The target was a CARD domain-containing protein from Salmo trutta.

Target sequence: LQQQNHVQEQSALEYITNGRRRLIGRLQNLPLIVENLFQRKVLHEEEVSKIQAEVDRFDQTRKILDWVSAKGEAACYELLMILDITRKRTLDDADLQQWITFYPDILLSFRLALICWHCAF

Starting minibinder sequence: SKAAIIAMFKMALKKAKRLLKFVEKQDDDDDFAKELKKTLKKMIKLLEKALDSIDDAKKFKKYIEKASPEVEEANVLSFQYLVKKLADDDD

Folding the sequences together gives this model.
């Protein structure tokens, strides 16, 4: 079996997985994060209810990260976008706030600019 | 619109410059960090030339085509750097 897959070198899943420990200790405003995940259809109503039922804030964070990771790359990308957009309200660590801004990757911004350029010219 | 293209392009440059500043702040002396900084600087220079040439479609396309492989390499190197840096955090 070949286990070498380089398609995921720039993966949101890897970003979330490697940052998991730090995120558990540093996320705040979990209701805002969960509402955004629901609005983007990453979480369903039942999942939101189960997260909200957790008594411990850290267990809520673990459940959010684990469910998003289990849903795959697209879900992780949405979570990173949410955290980046809301970072001043949801990340209590200045270095983490900087770290999260690096994932909406330079390549995506570059490619979006090219698409707009081709449409204009 | 041209204004939208300029804004999106400036966003890409802003992200690249923020990452370069972050890498420089870490004061790493290893060869990998030096290669990432070199690639980011080259990418930024080419993108700035492209932006300066926004009204000349031929020049803009030329600089974008030169910048594209540097953007790809910078993304790969920066991802590896950030993942490794975060994984080495013992908080």
């Amino acid at each position: 079996l070949q286990q070498q897959n380089h398609v995921q070198e720039q993966s949101a899943l890897e970003y979330i997985t490697n940052g998991r420990r730090r995120l558990i200790g540093r996320l705040q405003n979990l209701p805002l994060i969960v509402e955004n995940l629901f609005q983007r259809k990453v979480l369903h109503e039942e999942e939101v209810s189960k997260i909200q039922a957790e008594v411990d804030r850290f267990d809520q964070t673990r459940k959010i990260l684990d469910w998003v990771s289990a849903k795959g790359e697209a879900a992780c990308y949405e979570l990173l976008m949410i955290l980046d957009i809301t970072r001043k309200r949801t990340l209590d660590d200045a270095d983490l706030q900087q770290w999260i801004t690096f994932y909406p990757d330079i390549l995506l911004s570059f490619r979006l600019a090219l698409i707009c350029w081709h449409c204009a010219f | 619109s041209k204004a939208a293209i300029i804004a999106m392009f400036k966003m890409a440059l802003k992200k690249a410059k923020r990452l370069l500043k972050f890498v420089e702040k870490q004061d790493d002396d290893d060869d990998f960090a030096k290669e990432l900084k070199k690639t980011l600087k080259k990418m930024i220079k080419l993108l700035e030339k492209a932006l300066d040439s926004i009204d000349d479609a031929k020049k803009f396309k030329k600089y974008i085509e030169k910048a594209s492989p540097e953007v790809e390499e910078a993304n790969v190197l920066s991802f590896q750097y950030l993942v490794k840096k975060l994984a080495d955090d013992d908080d």

All structures and outcomes described here are model-based predictions, and none has been tested experimentally.

In trial 1, M8A+L19F was predicted to be binding-neutral when applied to the starting design, the initial template. The mutations shortened one side chain in the binder's first helix and made another aromatic. Neither design could be placed reliably on the target, so no contacts could be compared.

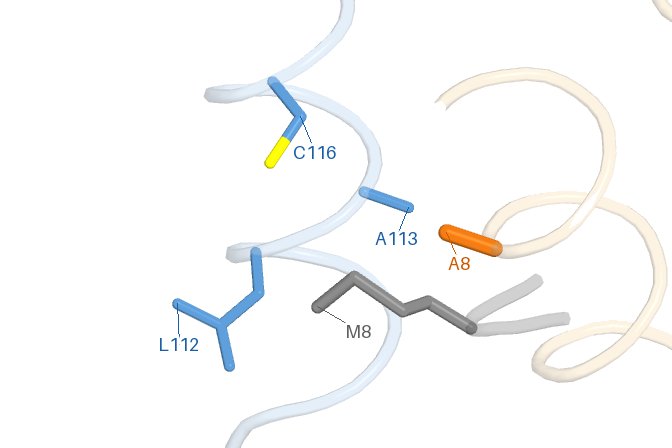
Binder mutation M8A near target L112, A113 and C116, with the old side chain in gray, the new one in orange and target residues in blue. The close-ups each come from a single predicted structure, whose polar contacts are dashed; some don't hold up in repeat predictions, and the text doesn't count them.

Trial 2 indicated that L19V+M43Q would probably compromise binding. It put a smaller, branched residue in the first helix and a polar one in the second. The binding mode remained uncertain, leaving the decline unexplained.

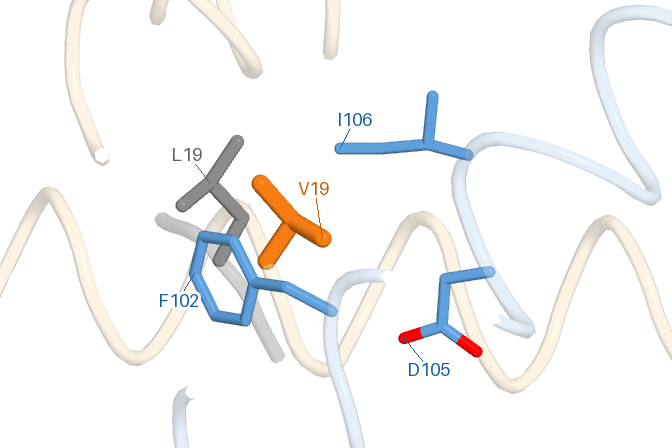
Binder mutation L19V with target F102, D105 and I106.

The M8V+A12Q+F79N variant of trial 3 was expected to bind about as tightly as the template. It did adopt a defined pose: binder V8 grazed target A113, binder Q12 hydrogen-bonded to target S109 beside F110, and binder N79, in the third helix, met target Q10 and hydrogen-bonded to target Y15. These contacts brought no clear advantage, and the variant was not kept.

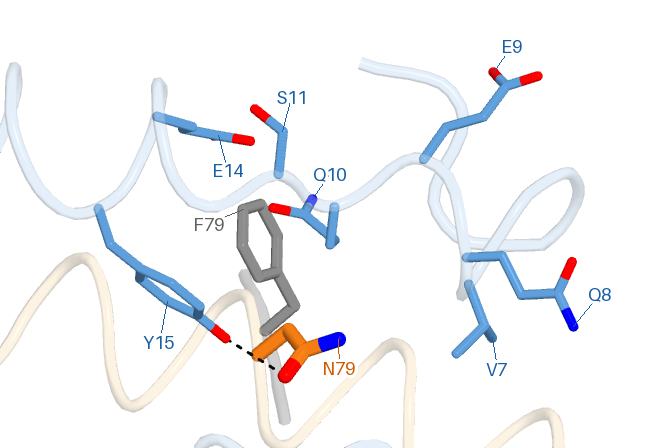
Binder mutation F79N with target residues including Q10, S11, E14 and Y15.

In trial 4, M8I+I64V did not alter predicted binding. These exchanges among hydrophobic residues, in the first and third helices, left the binder's placement unresolved and the template unchanged.

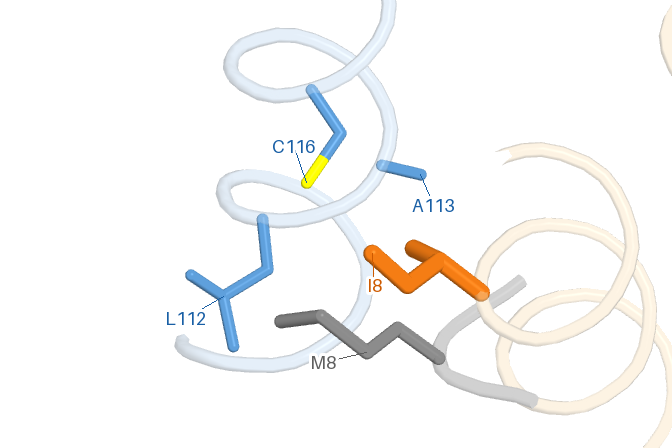
Binder mutation M8I with target L112, A113 and C116.

Applied to the template in trial 5, A12L favored binding in the model. The binder now had a defined pose, with its new first-helix leucine against target I106 and F110. Leucine probably reached a hydrophobic patch that alanine was too short to cover and that suited the glutamine of trial 3 less well. This variant became the template.

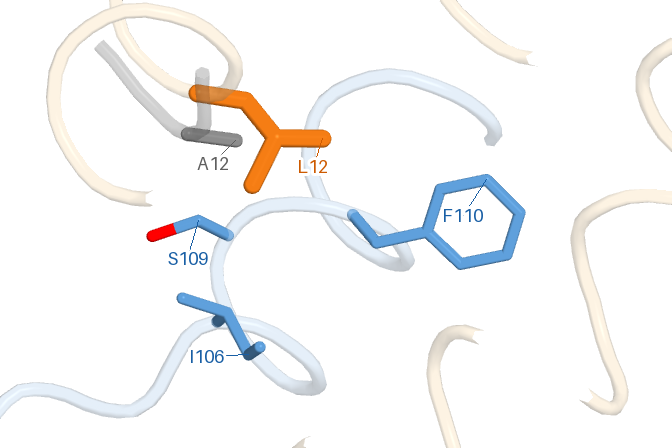
Binder mutation A12L with target I106, S109 and F110.

Trial 6 suggested that F22R would probably impair binding. Binder F22, in the first helix, had rested against target Q98 and F102, and with arginine there the pose became uncertain. This template may have depended on the aromatic contact to hold its position.

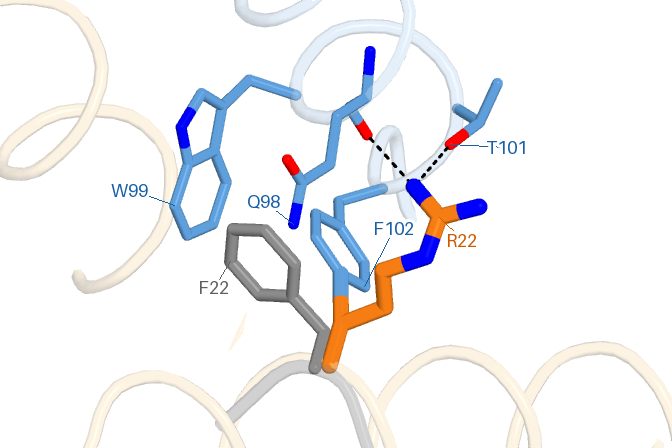
Binder mutation F22R with target Q98, W99, T101 and F102.

The K15Y variant of trial 7 was expected to bind more weakly than the template. Binder K15 had touched target I106 and hydrogen-bonded to the backbone of target P104. Tyrosine kept the I106 contact, moved the hydrogen bond to the backbone of target F102 and also lay against that residue. Elsewhere, binder N75 lost contact with target D105. The contacts gave no clear reason for the decline.

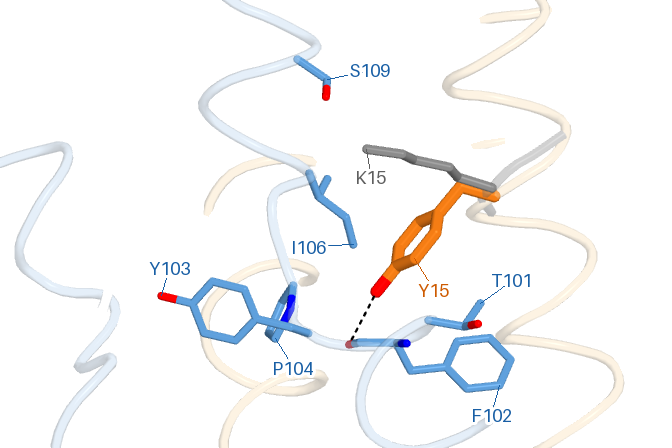
Binder mutation K15Y with target residues including F102, P104 and I106.

In trial 8, F22R+N75E reduced predicted binding, and the pose was no longer reliable. Binder N75, in the third helix, had hydrogen-bonded to the backbone of target I106 and L107, which a glutamate carboxylate could not necessarily reproduce. F22R had been harmful alone, however, so the effect of N75E could not be judged.

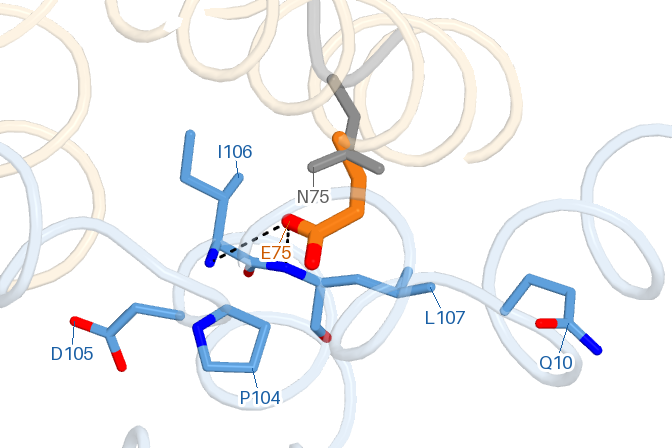
Binder mutation N75E with target Q10, D105, I106 and L107.

Applied in trial 9, F22P+V83T was predicted to disfavor binding and left no dependable pose. Proline removed the binder's aromatic contact with target F102 and may have distorted the first helix. Threonine added a hydroxyl where binder V83, in the third helix, had met target Y15 and N18. The two effects were not separated.

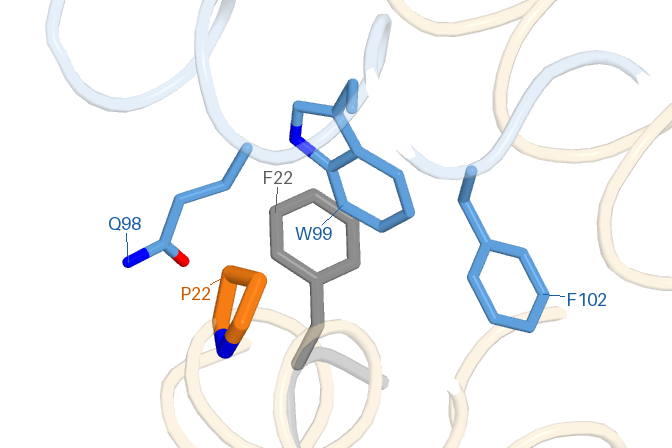
Binder mutation F22P with target Q98, W99 and F102.

Trial 10 showed that K2F+F22R would probably weaken binding. Binder K2, at the start of the first helix, had made no lasting contact with the target. The pose was lost as in trial 6, so F22R was sufficient to account for the result.

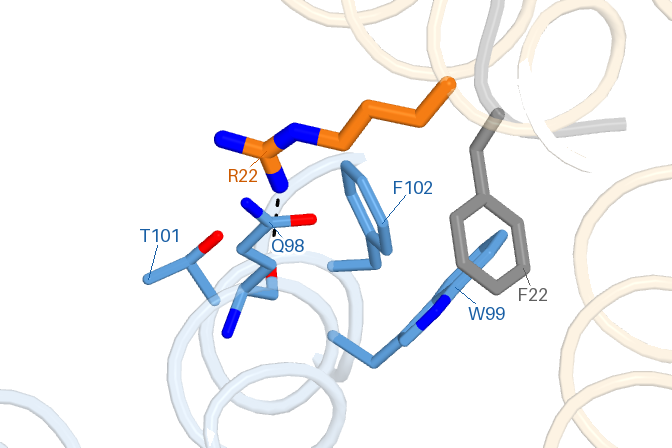
Binder mutation F22R with target Q98, W99, T101 and F102.

The F22R+V83K+L86M variant of trial 11 was expected to bind less tightly than the template. Besides changing binder position 22, it replaced third-helix residues that had contacted target Y15 and N18 (V83) and target G19 and W99 (L86). The binder could not be placed with confidence, and F22R may have masked any effect of the other mutations.

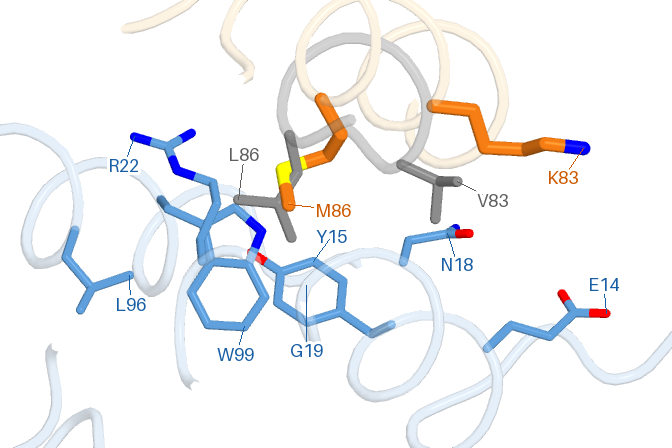
Binder mutations L86M and V83K with target residues including E14, N18, G19 and W99.

In trial 12, K15Y+L86M boosted predicted binding. Binder M86 kept the leucine's contacts with target G19 and W99 and extended to target R22 and L96. Binder Y15 lay against target F102 and I106 and hydrogen-bonded to the backbone of target F102 and P104. New hydrogen bonds involving backbone atoms also linked binder L82 to target W99 and binder A87 to target N18. Because K15Y alone had been unfavorable, the comparison pointed to L86M, whose longer, flexible side chain probably fitted better between the target helices. Both mutations entered the template.

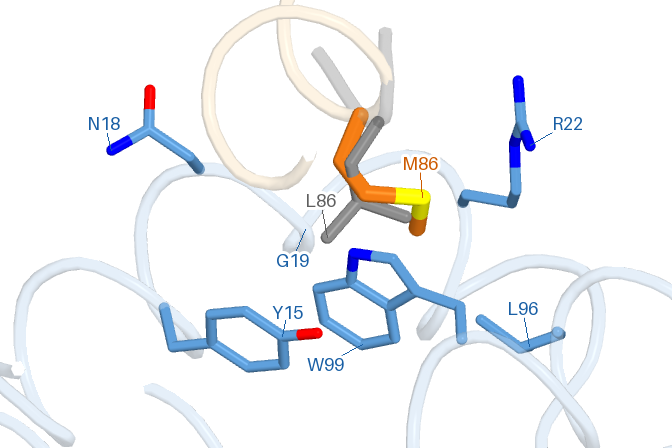
Binder mutation L86M with target G19, R22, L96 and W99.

Applied to this template in trial 13, K2F+L19F+N75E favored binding in the model and shifted the pose. Binder F19 retained the leucine's contact with target F102 and added target I106, plausibly because the ring covered more hydrophobic surface. Binder E75 gave up the asparagine's backbone hydrogen bonds to target I106 and L107, instead hydrogen-bonding to target Q8 and lying along target F110 and L114. Binder F2 remained without a stable contact. In the shift, binder F9 moved from target F110 to W117, and binder I5 left that tryptophan. No single mutation could be credited, and all three were carried forward.

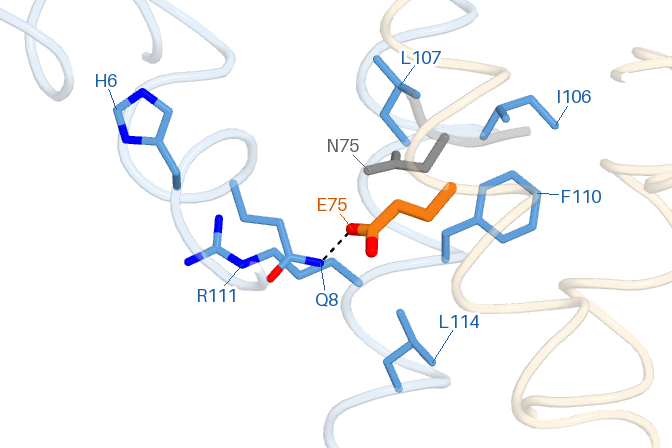
Binder mutation N75E with target residues including Q8, F110 and L114.

Trial 14 indicated that F22R+S68V would probably improve binding. Binder R22 kept the phenylalanine's contacts with target Q98 and F102, added target W99 and formed a salt bridge with target D95. Binder V68, in the third helix, offered target W117 a more hydrophobic partner than serine had. Binder R18 also gained a salt bridge with target D105, although some contacts elsewhere were lost. F22R had been unfavorable earlier, so the revised interface, or the accompanying valine, may have held the binder firmly enough for arginine to be accommodated. The pair was retained.

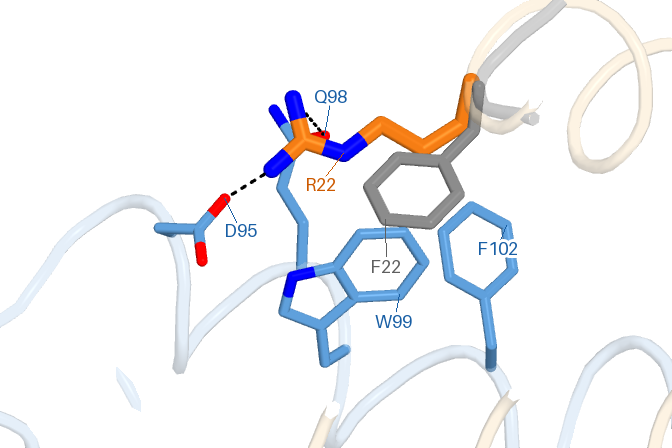
Binder mutation F22R with target D95, Q98, W99 and F102.

The A87T variant of trial 15 was expected to bind more weakly than the template. Binder A87, near the end of the third helix, had only brushed target N18 and G19. Threonine pressed against N18, while binder L82 lost target Y15, binder M86 lost target I100, and the salt bridge from binder R18 to target D105 disappeared. The branched side chain probably pushed this end of the helix away from the target.

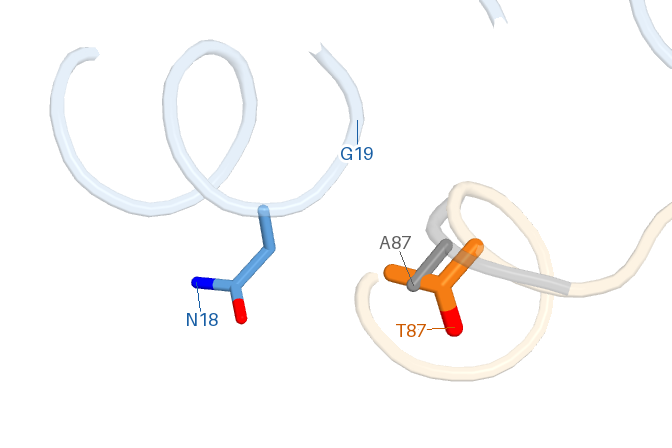
Binder mutation A87T with target N18 and G19.

In trial 16, Y15H+D90K left predicted binding essentially unchanged. Binder H15 preserved the tyrosine's contacts with target D105 and I106 and added hydrogen bonds to target S109 and the D105 backbone. Binder K90, in the terminal loop, reached target D95, whereas the aspartate had lacked a steady partner. The new polar contacts may only have replaced interactions with water, and the template was kept.

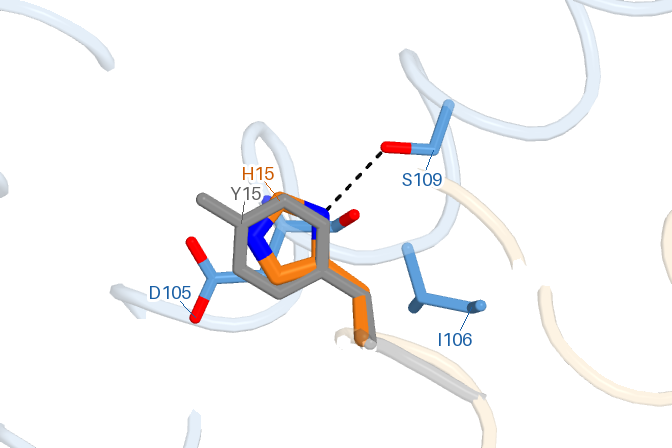
Binder mutation Y15H with target D105, I106 and S109.

Applied in trial 17, Y15N+M86W was computed to be binding-neutral. Binder N15 made the same contacts as the histidine had. Binder W86 kept target Y15, L96 and I100, lost target G19 and W99, and gained target L23 and backbone-mediated hydrogen bonds with target Y15 and R22. Binder D89 also formed a salt bridge with target R26. Gains and losses may have balanced, and neither mutation was adopted.

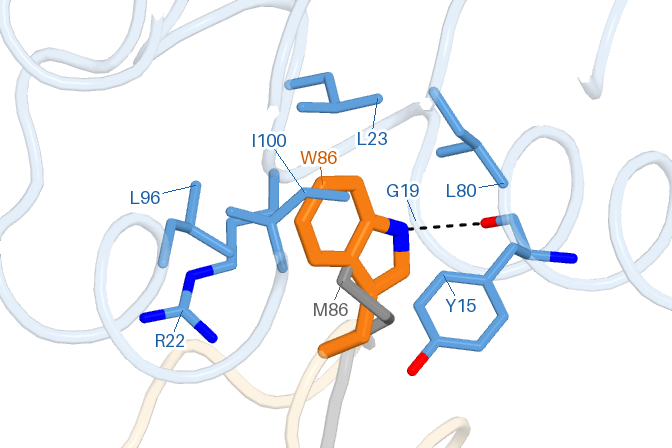
Binder mutation M86W with target residues including Y15, R22, L23, L96 and I100.

Trial 18 showed that V83K alone would probably strengthen binding. Binder V83 had touched only target N18. Lysine preserved that contact and was long enough to form a salt bridge with target E14, the likely source of the gain. This variant became the template.

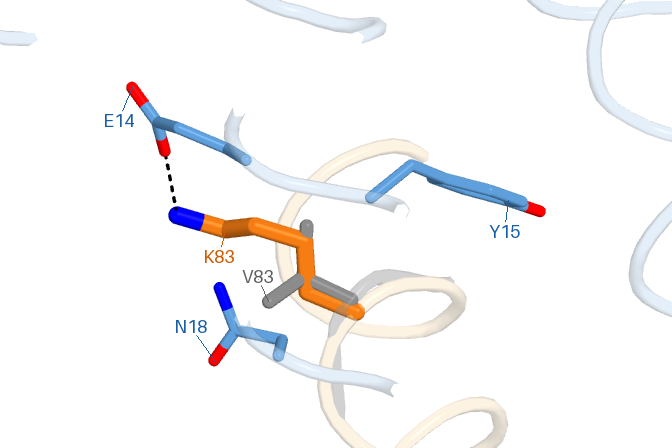
Binder mutation V83K with target E14, Y15 and N18.

The M8A variant of trial 19 was expected to bind more tightly than the template. Binder M8 had contacted target A113 and C116; alanine kept both and added target L112. The smaller side chain probably let the binder's first helix sit closer to the target helix. No such benefit had been evident in trial 1, when M8A accompanied L19F in a binder lacking a defined pose. The mutation was retained.

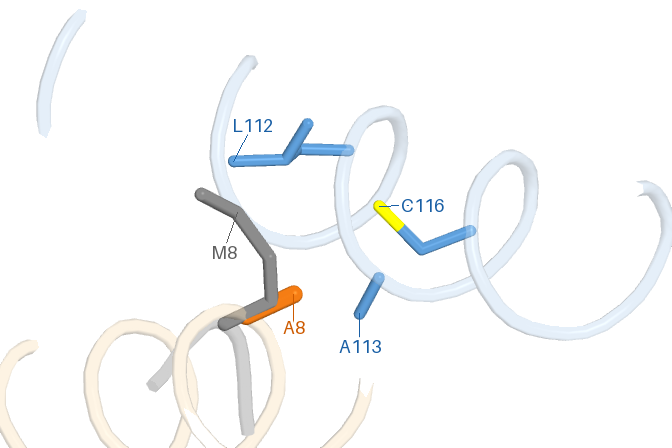
Binder mutation M8A with target L112, A113 and C116.

The best design overall combined K2F+M8A+A12L+K15Y+L19F+F22R+S68V+N75E+V83K+L86M. Its predicted binding was far better than that of the starting design, and its interface was modelled with confidence.

Final sequence: SFAAIIAAFKMLLKYAKRFLKRVEKQDDDDDFAKELKKTLKKMIKLLEKALDSIDDAKKFKKYIEKAVPEVEEAEVLSFQYLKKKMADDDD

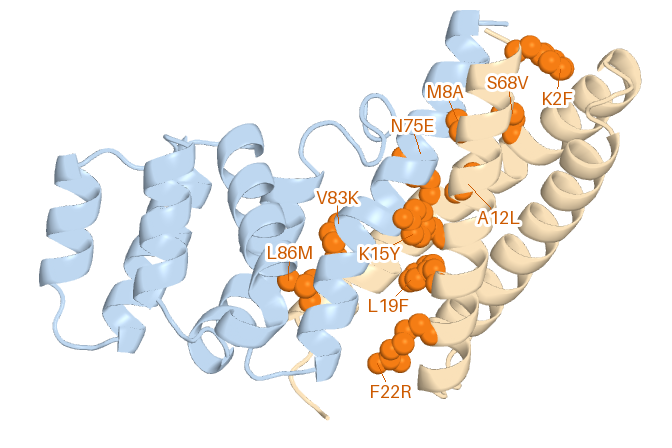
The final complex, with the target in pale blue, the binder in pale orange and side chains that differ from the start as orange spheres.

Overall, the predictions favored a binder whose first and third helices covered the target's hydrophobic surface. In the first helix, this meant a small residue at position 8 against target L112, A113 and C116, leucine at 12 against target F110, and phenylalanine at 19 against target F102 and I106. Binder I5, F9, I64 and V68 surrounded target W117, binder F79 and L82 covered target L107, and a long, flexible residue at binder position 86 fitted among target Y15, L96, W99 and I100. Binder position 15 appeared tolerant of tyrosine, histidine or asparagine in the later pose.

Around this core, the predictions favored complementary charges: lysine at binder position 83 for target E14 and, in the later template, arginine at binder position 22 for target D95. The binder's acidic tail paired with target R22 and R26, although it also lay close to the like charges of target D93 and D95. The predictions argued against a bulkier, branched residue at binder position 87 and against removing binder F22 before the rest of the interface was established, and additional hydrogen bonds did not reliably bring a gain.